Side-chain swaps in a minibinder against a Micrococcaceae integrase

The target was an integrase from Micrococcaceae, possibly a single domain of it: MNSKLNIVVRVDLDHSKAKVIATGHITIHSVNALYVVAKRANSLRGGLDLELDVSSAWVDEEALEMLRAASETRHLPAKIDPEQAPCTISVLADRRHPRHTAGRLAA

The starting design was an 84-residue minibinder: NNEIEIDGLVKVSPDKNIITLKEEYGGDPPSKKEQIEIREKIVKALKKVLEIARKKGIFKLSKKLEKEVEKYIKIYKKRLKELN

All structures and effects on binding here came from computational prediction, so they are plausible guesses rather than measurements.

The first trial paired two binder swaps, p.Asp28Leu and p.Tyr72Leu. Asp28, in a loop, hydrogen-bonded to target Thr27, while Tyr72, on the second helix, lay against target Val11, Arg40 and Leu44. The pair was predicted to diminish binding. Leu28 rested on target Ser30, and Leu72 reached only Leu44. Either the missing hydrogen bond or the reduced packing could have been responsible.

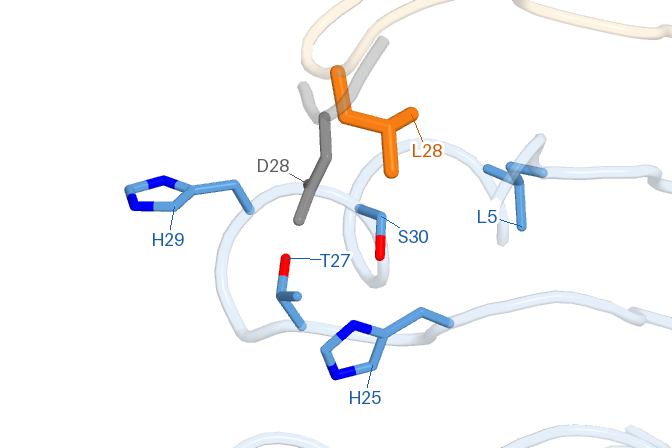
The p.Asp28Leu swap near target Thr27 and Ser30, with the old side chain gray, the new one orange and target residues blue. Each close-up shows one of several predicted models, with close polar atoms joined by dashes; a bond that most other predictions lack is treated as absent in the text.

Trial 2, p.Tyr72Trp, enlarged the ring lying against target Val11, Arg40 and Leu44. Predicted binding hardly moved, and the swap was not kept. Tryptophan held Val11 and Leu44 but let go of Arg40, suggesting that another aromatic was acceptable but extra bulk added nothing.

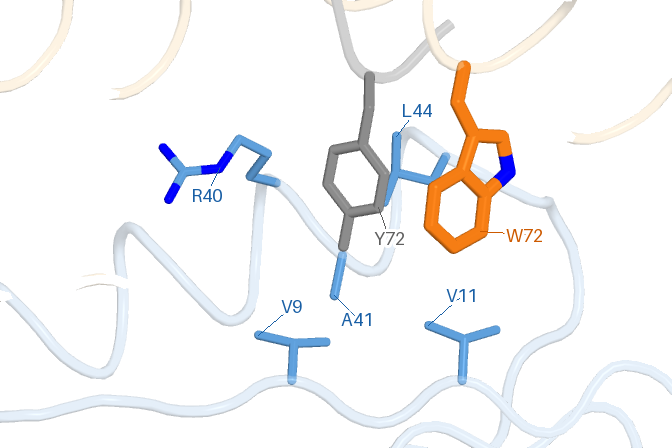
The p.Tyr72Trp swap with target Val11, Arg40 and Leu44.

Trial 3 made p.Leu65Lys on the second helix, where the leucine only grazed target Leu13. This was predicted to diminish binding sharply. Lys65 formed a salt bridge with target Asp14, but binder Lys64 lost its own, and binder Lys64 and Glu68 both left Leu13. The leucine may have supported the binder's core, a job poorly suited to a charge.

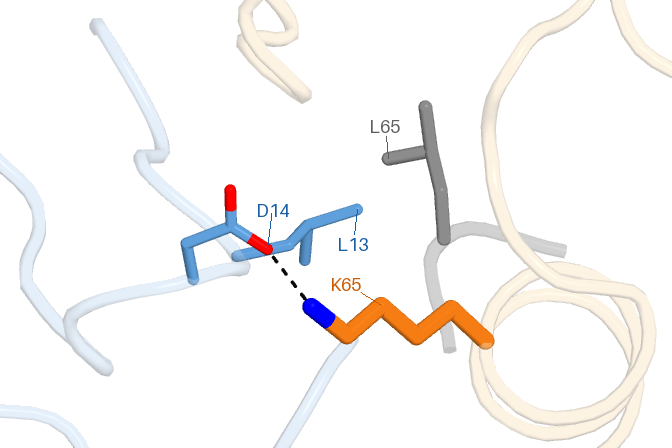
The p.Leu65Lys swap near target Leu13 and Asp14, with the old binder laid onto the new pose.

In trial 4, p.Asn17Leu replaced a residue on the binder's third strand that paired its backbone with target Leu13 and both touched and hydrogen-bonded to target Asp14. Predicted binding fell steeply. The binder could no longer be placed reliably, perhaps because leucine had no polar group to offer the aspartate.

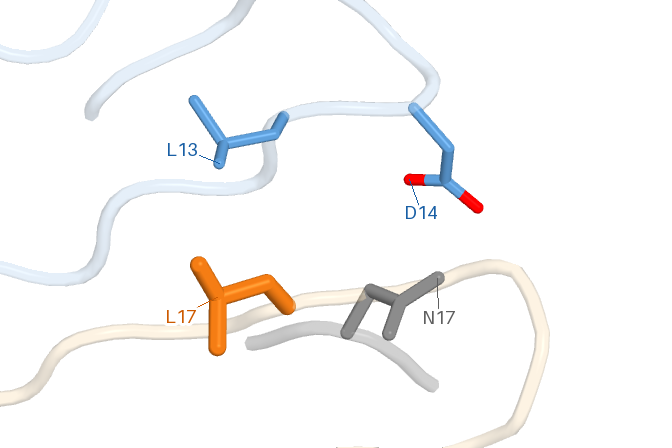
The p.Asn17Leu swap with target Leu13 and Asp14.

Next door, trial 5 tested p.Lys16Tyr at a loop position that brushed target Asp12 and Asp14. The swap was predicted to diminish binding. Tyrosine made the same marginal contacts, so these did not explain the result, though losing a positive charge near two aspartates may have mattered.

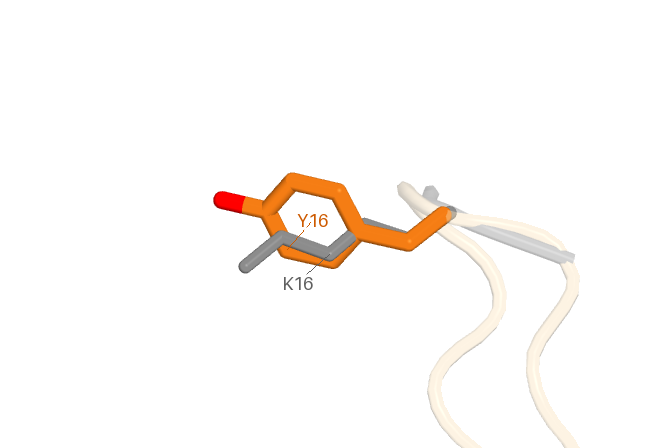
A close-up of the binder's p.Lys16Tyr swap.

Trial 6 reversed a charge on the second helix with p.Glu68Lys, where the glutamate leaned on target Leu13. It was predicted to boost binding greatly, and this became the best design so far. Lys68 kept that contact and hydrogen-bonded to the backbone of target Leu44, while binder Lys71 gained a bond to the backbone of target Ser43. Exposed carbonyls at the end of that target helix probably suited an amine far better than a carboxylate. The gain came despite lost salt bridges to target Lys4 and Asp14.

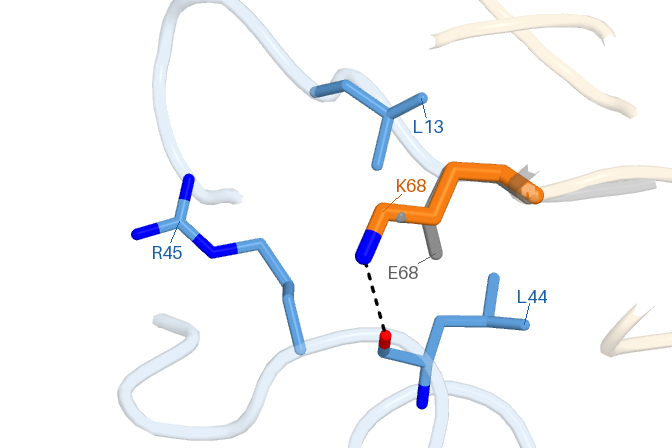
The p.Glu68Lys swap with target Leu13, Leu44 and Arg45.

With Lys68 carried forward, trial 7 combined p.Thr20Trp and p.Lys71Leu. Thr20 skimmed target Val8, Val9 and Arg10 from the strand, while Lys71 bonded to the backbone of target Ser43 and Leu44. Together they were predicted to diminish binding severely, and no dependable arrangement emerged. Tryptophan may have crowded the strands, and a leucine side chain could not bond to carbonyls, but the two effects were not separated.

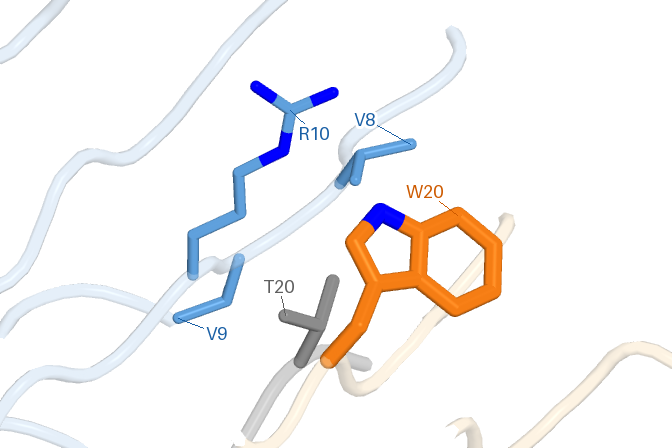
The p.Thr20Trp swap with target Val8, Val9 and Arg10.

Trial 8 put p.Ile18Thr and p.Glu24Pro into the third strand. Ile18 had rested on target Arg10 and Asp12, and Glu24 on target Lys4. The prediction was for much diminished binding. The binder sat differently, with Thr18 making no consistent contact and Pro24 just reaching target Ile7 and Val8. Proline, which fits poorly in strands, was a plausible cause.

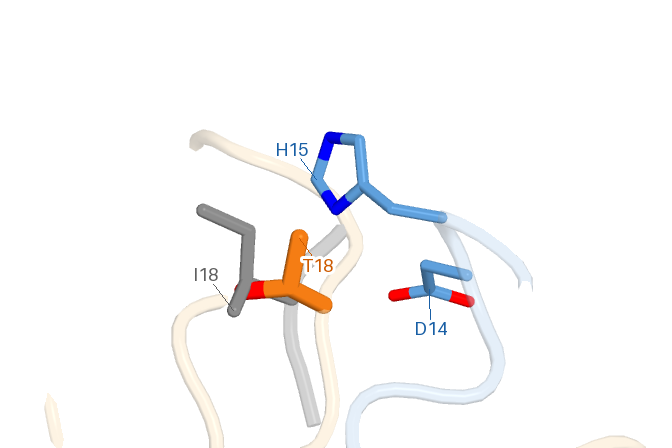
The p.Ile18Thr swap near target Asp14 and His15, with the old binder laid onto the new pose.

Trial 9 again tried p.Ile18Thr, opposite target Arg10 and Asp12, now with p.Thr20Glu at the lightly engaged threonine. Predicted binding was essentially unchanged, and neither was kept. Thr18 touched target Val11 and Asp12, while Glu20 lay against target Val8 and formed a salt bridge with Arg10. This cast more suspicion on the previous trial's proline, although the new bridge might have masked a cost of threonine.

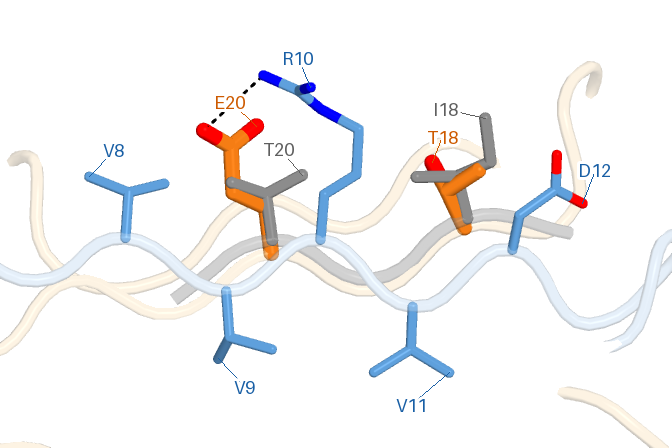
The p.Ile18Thr and p.Thr20Glu swaps along target Val8 to Asp12.

Farther along the strand, trial 10 made p.Lys22Arg and p.Glu23Tyr. Lys22 touched target Asn6 and Val8, while Glu23 paired with the backbone of target Ile7 and formed a salt bridge with target Arg40. Binding was predicted to stay level, so both were set aside. Arg22 touched only Val8, and Tyr23 kept the pairing while covering target Ile7, Val9 and Val37. New hydrophobic contact may have repaid the lost bridge.

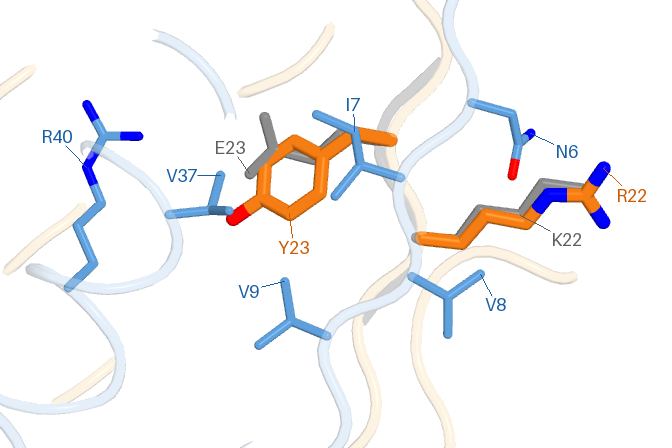
The p.Lys22Arg and p.Glu23Tyr swaps with target Ile7, Val8, Val37 and Arg40.

Trial 11 joined p.Leu21Ile to p.Arg79Glu. Leu21 met target Val9 through both backbone and side chain, whereas Arg79, late in the second helix, had no lasting partner. The combination was predicted to boost binding and became the best design so far. Ile21 preserved both Val9 contacts, Glu79 formed a salt bridge with target Arg40, and binder Lys64 regained target Leu13 and Asp14. The complementary charge and isoleucine's preference for strands could each have helped.

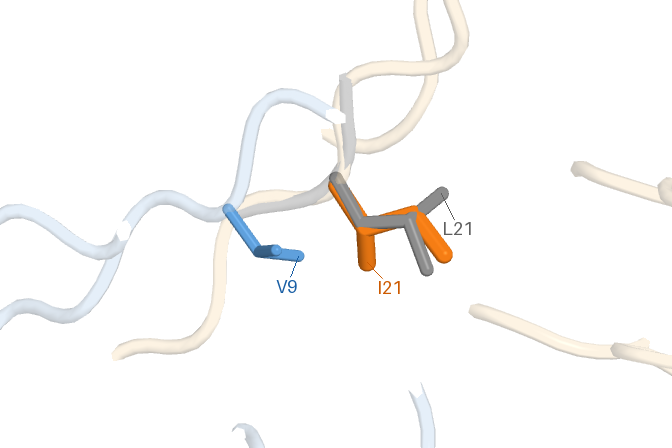
The p.Leu21Ile swap with target Val9.

On that background, trial 12 tested p.Asn17Ile at the asparagine bonded to target Leu13 and Asp14. A large loss of binding was predicted. Ile17 retained the backbone bond but lost Asp14, and the binder shifted, its Asp28 leaving target Thr27. As with leucine, a hydrophobic side chain seemed a poor neighbor for the aspartate.

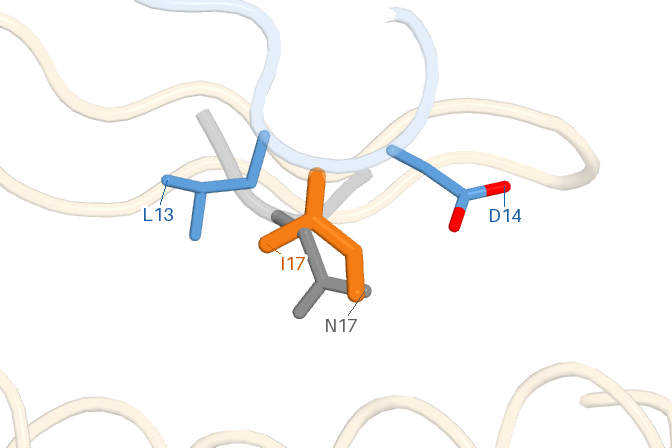
The p.Asn17Ile swap with target Leu13 and Asp14.

Trial 13 changed the same asparagine with p.Asn17Gln and added p.Lys71Arg, where the lysine bonded to target Ser43 and touched target Leu44. Predicted binding held about steady, and neither was adopted. Gln17 still paired with target Leu13 and touched target Asp14, and Arg71 stayed on Leu44, though both side-chain hydrogen bonds disappeared. A neutral amide at position 17 may therefore have mattered more than that particular bond.

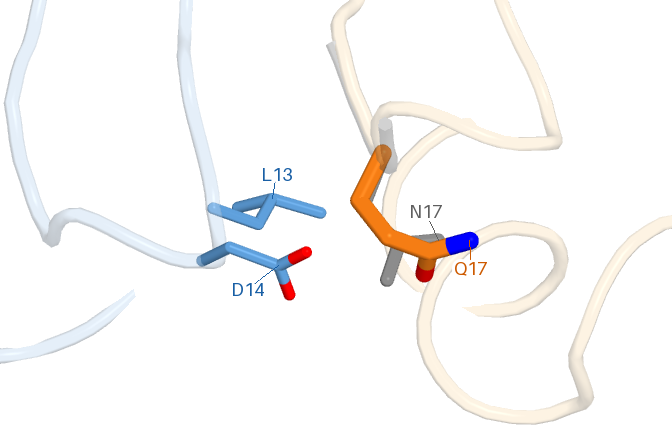
The p.Asn17Gln swap with target Leu13 and Asp14.

In trial 14, p.Ile19Trp and p.Glu23Ile altered strand residues paired with target Val11 and Ile7, respectively, with Glu23 also bridging to target Arg40. They were predicted to diminish binding. Both backbone bonds survived, and Trp19 reached target Val11, Leu13 and Leu44, but the bridge was gone and binder Ile21, Tyr72 and Glu79 each lost a packing contact. The large ring may have displaced its neighbors, or the missing charge may have been the cost.

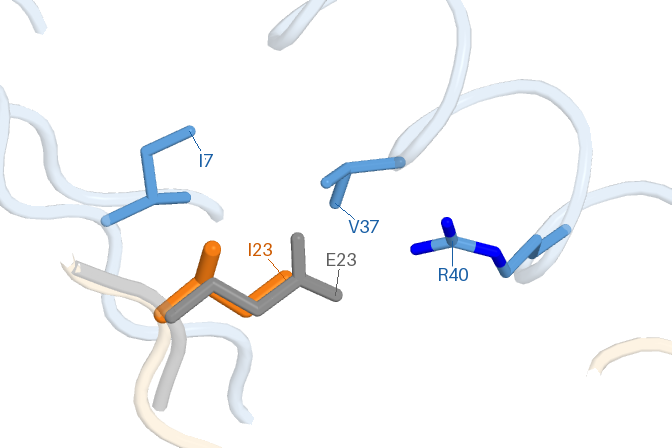
The p.Glu23Ile swap with target Ile7, Val37 and Arg40.

Trial 15 combined p.Ile21Pro, opposite target Val9, with p.Lys64Arg, where the lysine touched target Leu13 and bridged to target Asp14. Diminished binding was predicted. Pro21 still touched and bonded to Val9, although proline has no amide hydrogen to donate. Arg64 kept the bridge and bonded to the Leu13 backbone, but approached target Arg45. Strand strain or charge repulsion could have accounted for the decline.

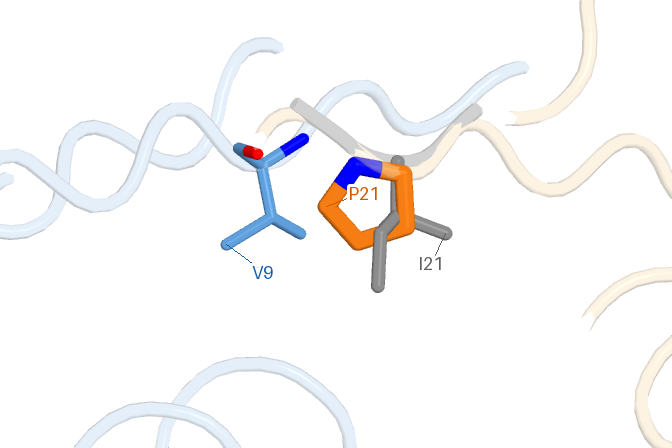
The p.Ile21Pro swap with target Val9.

Trial 16 made p.Ile21Met and p.Glu79Asp, at the residues lying against target Val9 and Arg40. These were predicted to diminish binding. Met21 kept the Val9 contacts, while Asp79 held the salt bridge but no longer lay along Arg40. Aspartate may have been too short, or methionine too flexible.

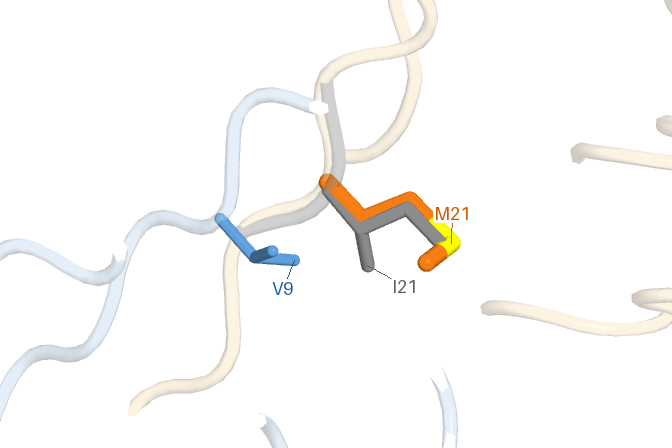
The p.Ile21Met swap with target Val9.

Trial 17 brought together p.Asn17Glu, beside target Leu13 and Asp14, and p.Glu79Ala, at the bridge to target Arg40. Binding was predicted to diminish greatly. The binder docked differently, with Glu17 scarcely reaching Asp14 and Ala79 only brushing target Leu44. Repulsion between the two acids probably compounded the loss of the bridge.

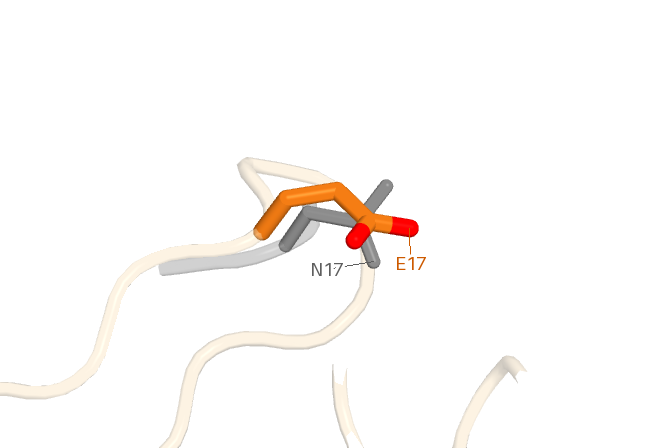
The p.Asn17Glu swap, with the old binder laid onto the new pose.

Trial 18 tested p.Ile18Phe and p.Ile19Lys. Ile18 lay on target Arg10 and Asp12, and Ile19 paired with target Val11. Predicted binding dropped sharply. Phe18 touched Val11 instead, Lys19 lost the pairing and sat near the like charge of Arg10, and binder Asn17 released target Leu13 and Asp14. That end of the strand had apparently peeled away, whether through bulk, repulsion or both.

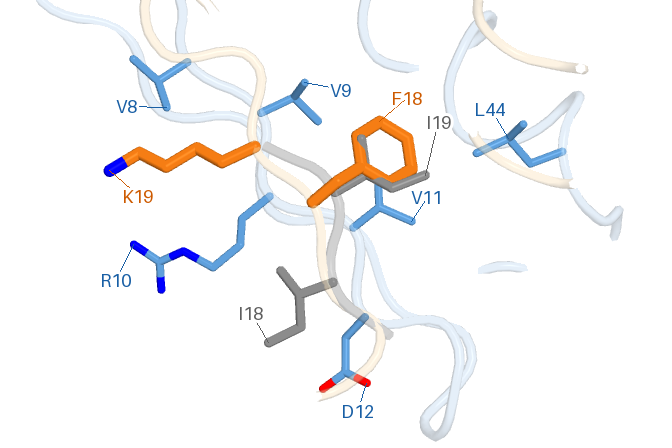
The p.Ile18Phe and p.Ile19Lys swaps with target Arg10, Val11, Asp12 and Leu44.

Trial 19 made p.Asp28Ser in the loop, where the aspartate bonded to target Thr27 and the backbone of target Ser30. No appreciable change in binding was predicted, and the swap was not kept. Serine bonded to Ser30 and the backbone of target His25, suggesting that a small polar residue could find alternative partners here.

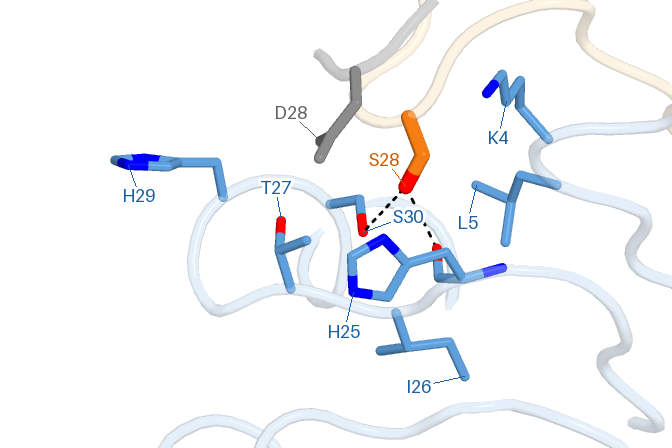
The p.Asp28Ser swap with target His25, Thr27 and Ser30.

The best design overall came from trial 11, carried p.Leu21Ile, p.Glu68Lys and p.Arg79Glu, and was predicted to bind far better than the start: NNEIEIDGLVKVSPDKNIITIKEEYGGDPPSKKEQIEIREKIVKALKKVLEIARKKGIFKLSKKLEKKVEKYIKIYKKELKELN

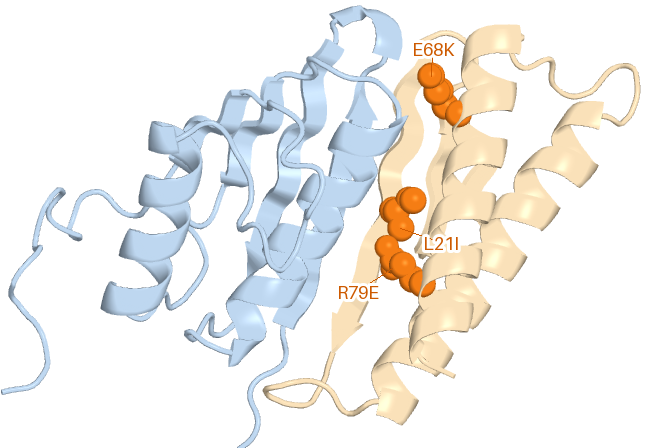
The final complex, with the target pale blue, the binder pale orange and the changed side chains as orange spheres.

The predictions favored a binder strand whose positions 17, 19, 21, 23 and 25 paired with the backbone of target Leu13, Val11, Val9, Ile7 and Leu5. They preferred a neutral amide at 17 and aliphatic residues such as isoleucine at 19 and 21, accepted glutamate or tyrosine at 23, and allowed aspartate or serine at loop position 28. On the binder's helix, the clearest preference was for lysine at 68, facing the backbone of target Leu44. The best design also had lysines at 64 and 71, an aromatic at 72 over target Val11 and Leu44, and glutamate at 79 against target Arg40. The predictions argued against hydrophobic residues at 17, tyrosine at 16 and lysine at 65. Less certainly, since these came in paired swaps, they also disfavored strand prolines, an acid at 17, lysine at 19 and tryptophan at 19 or 20.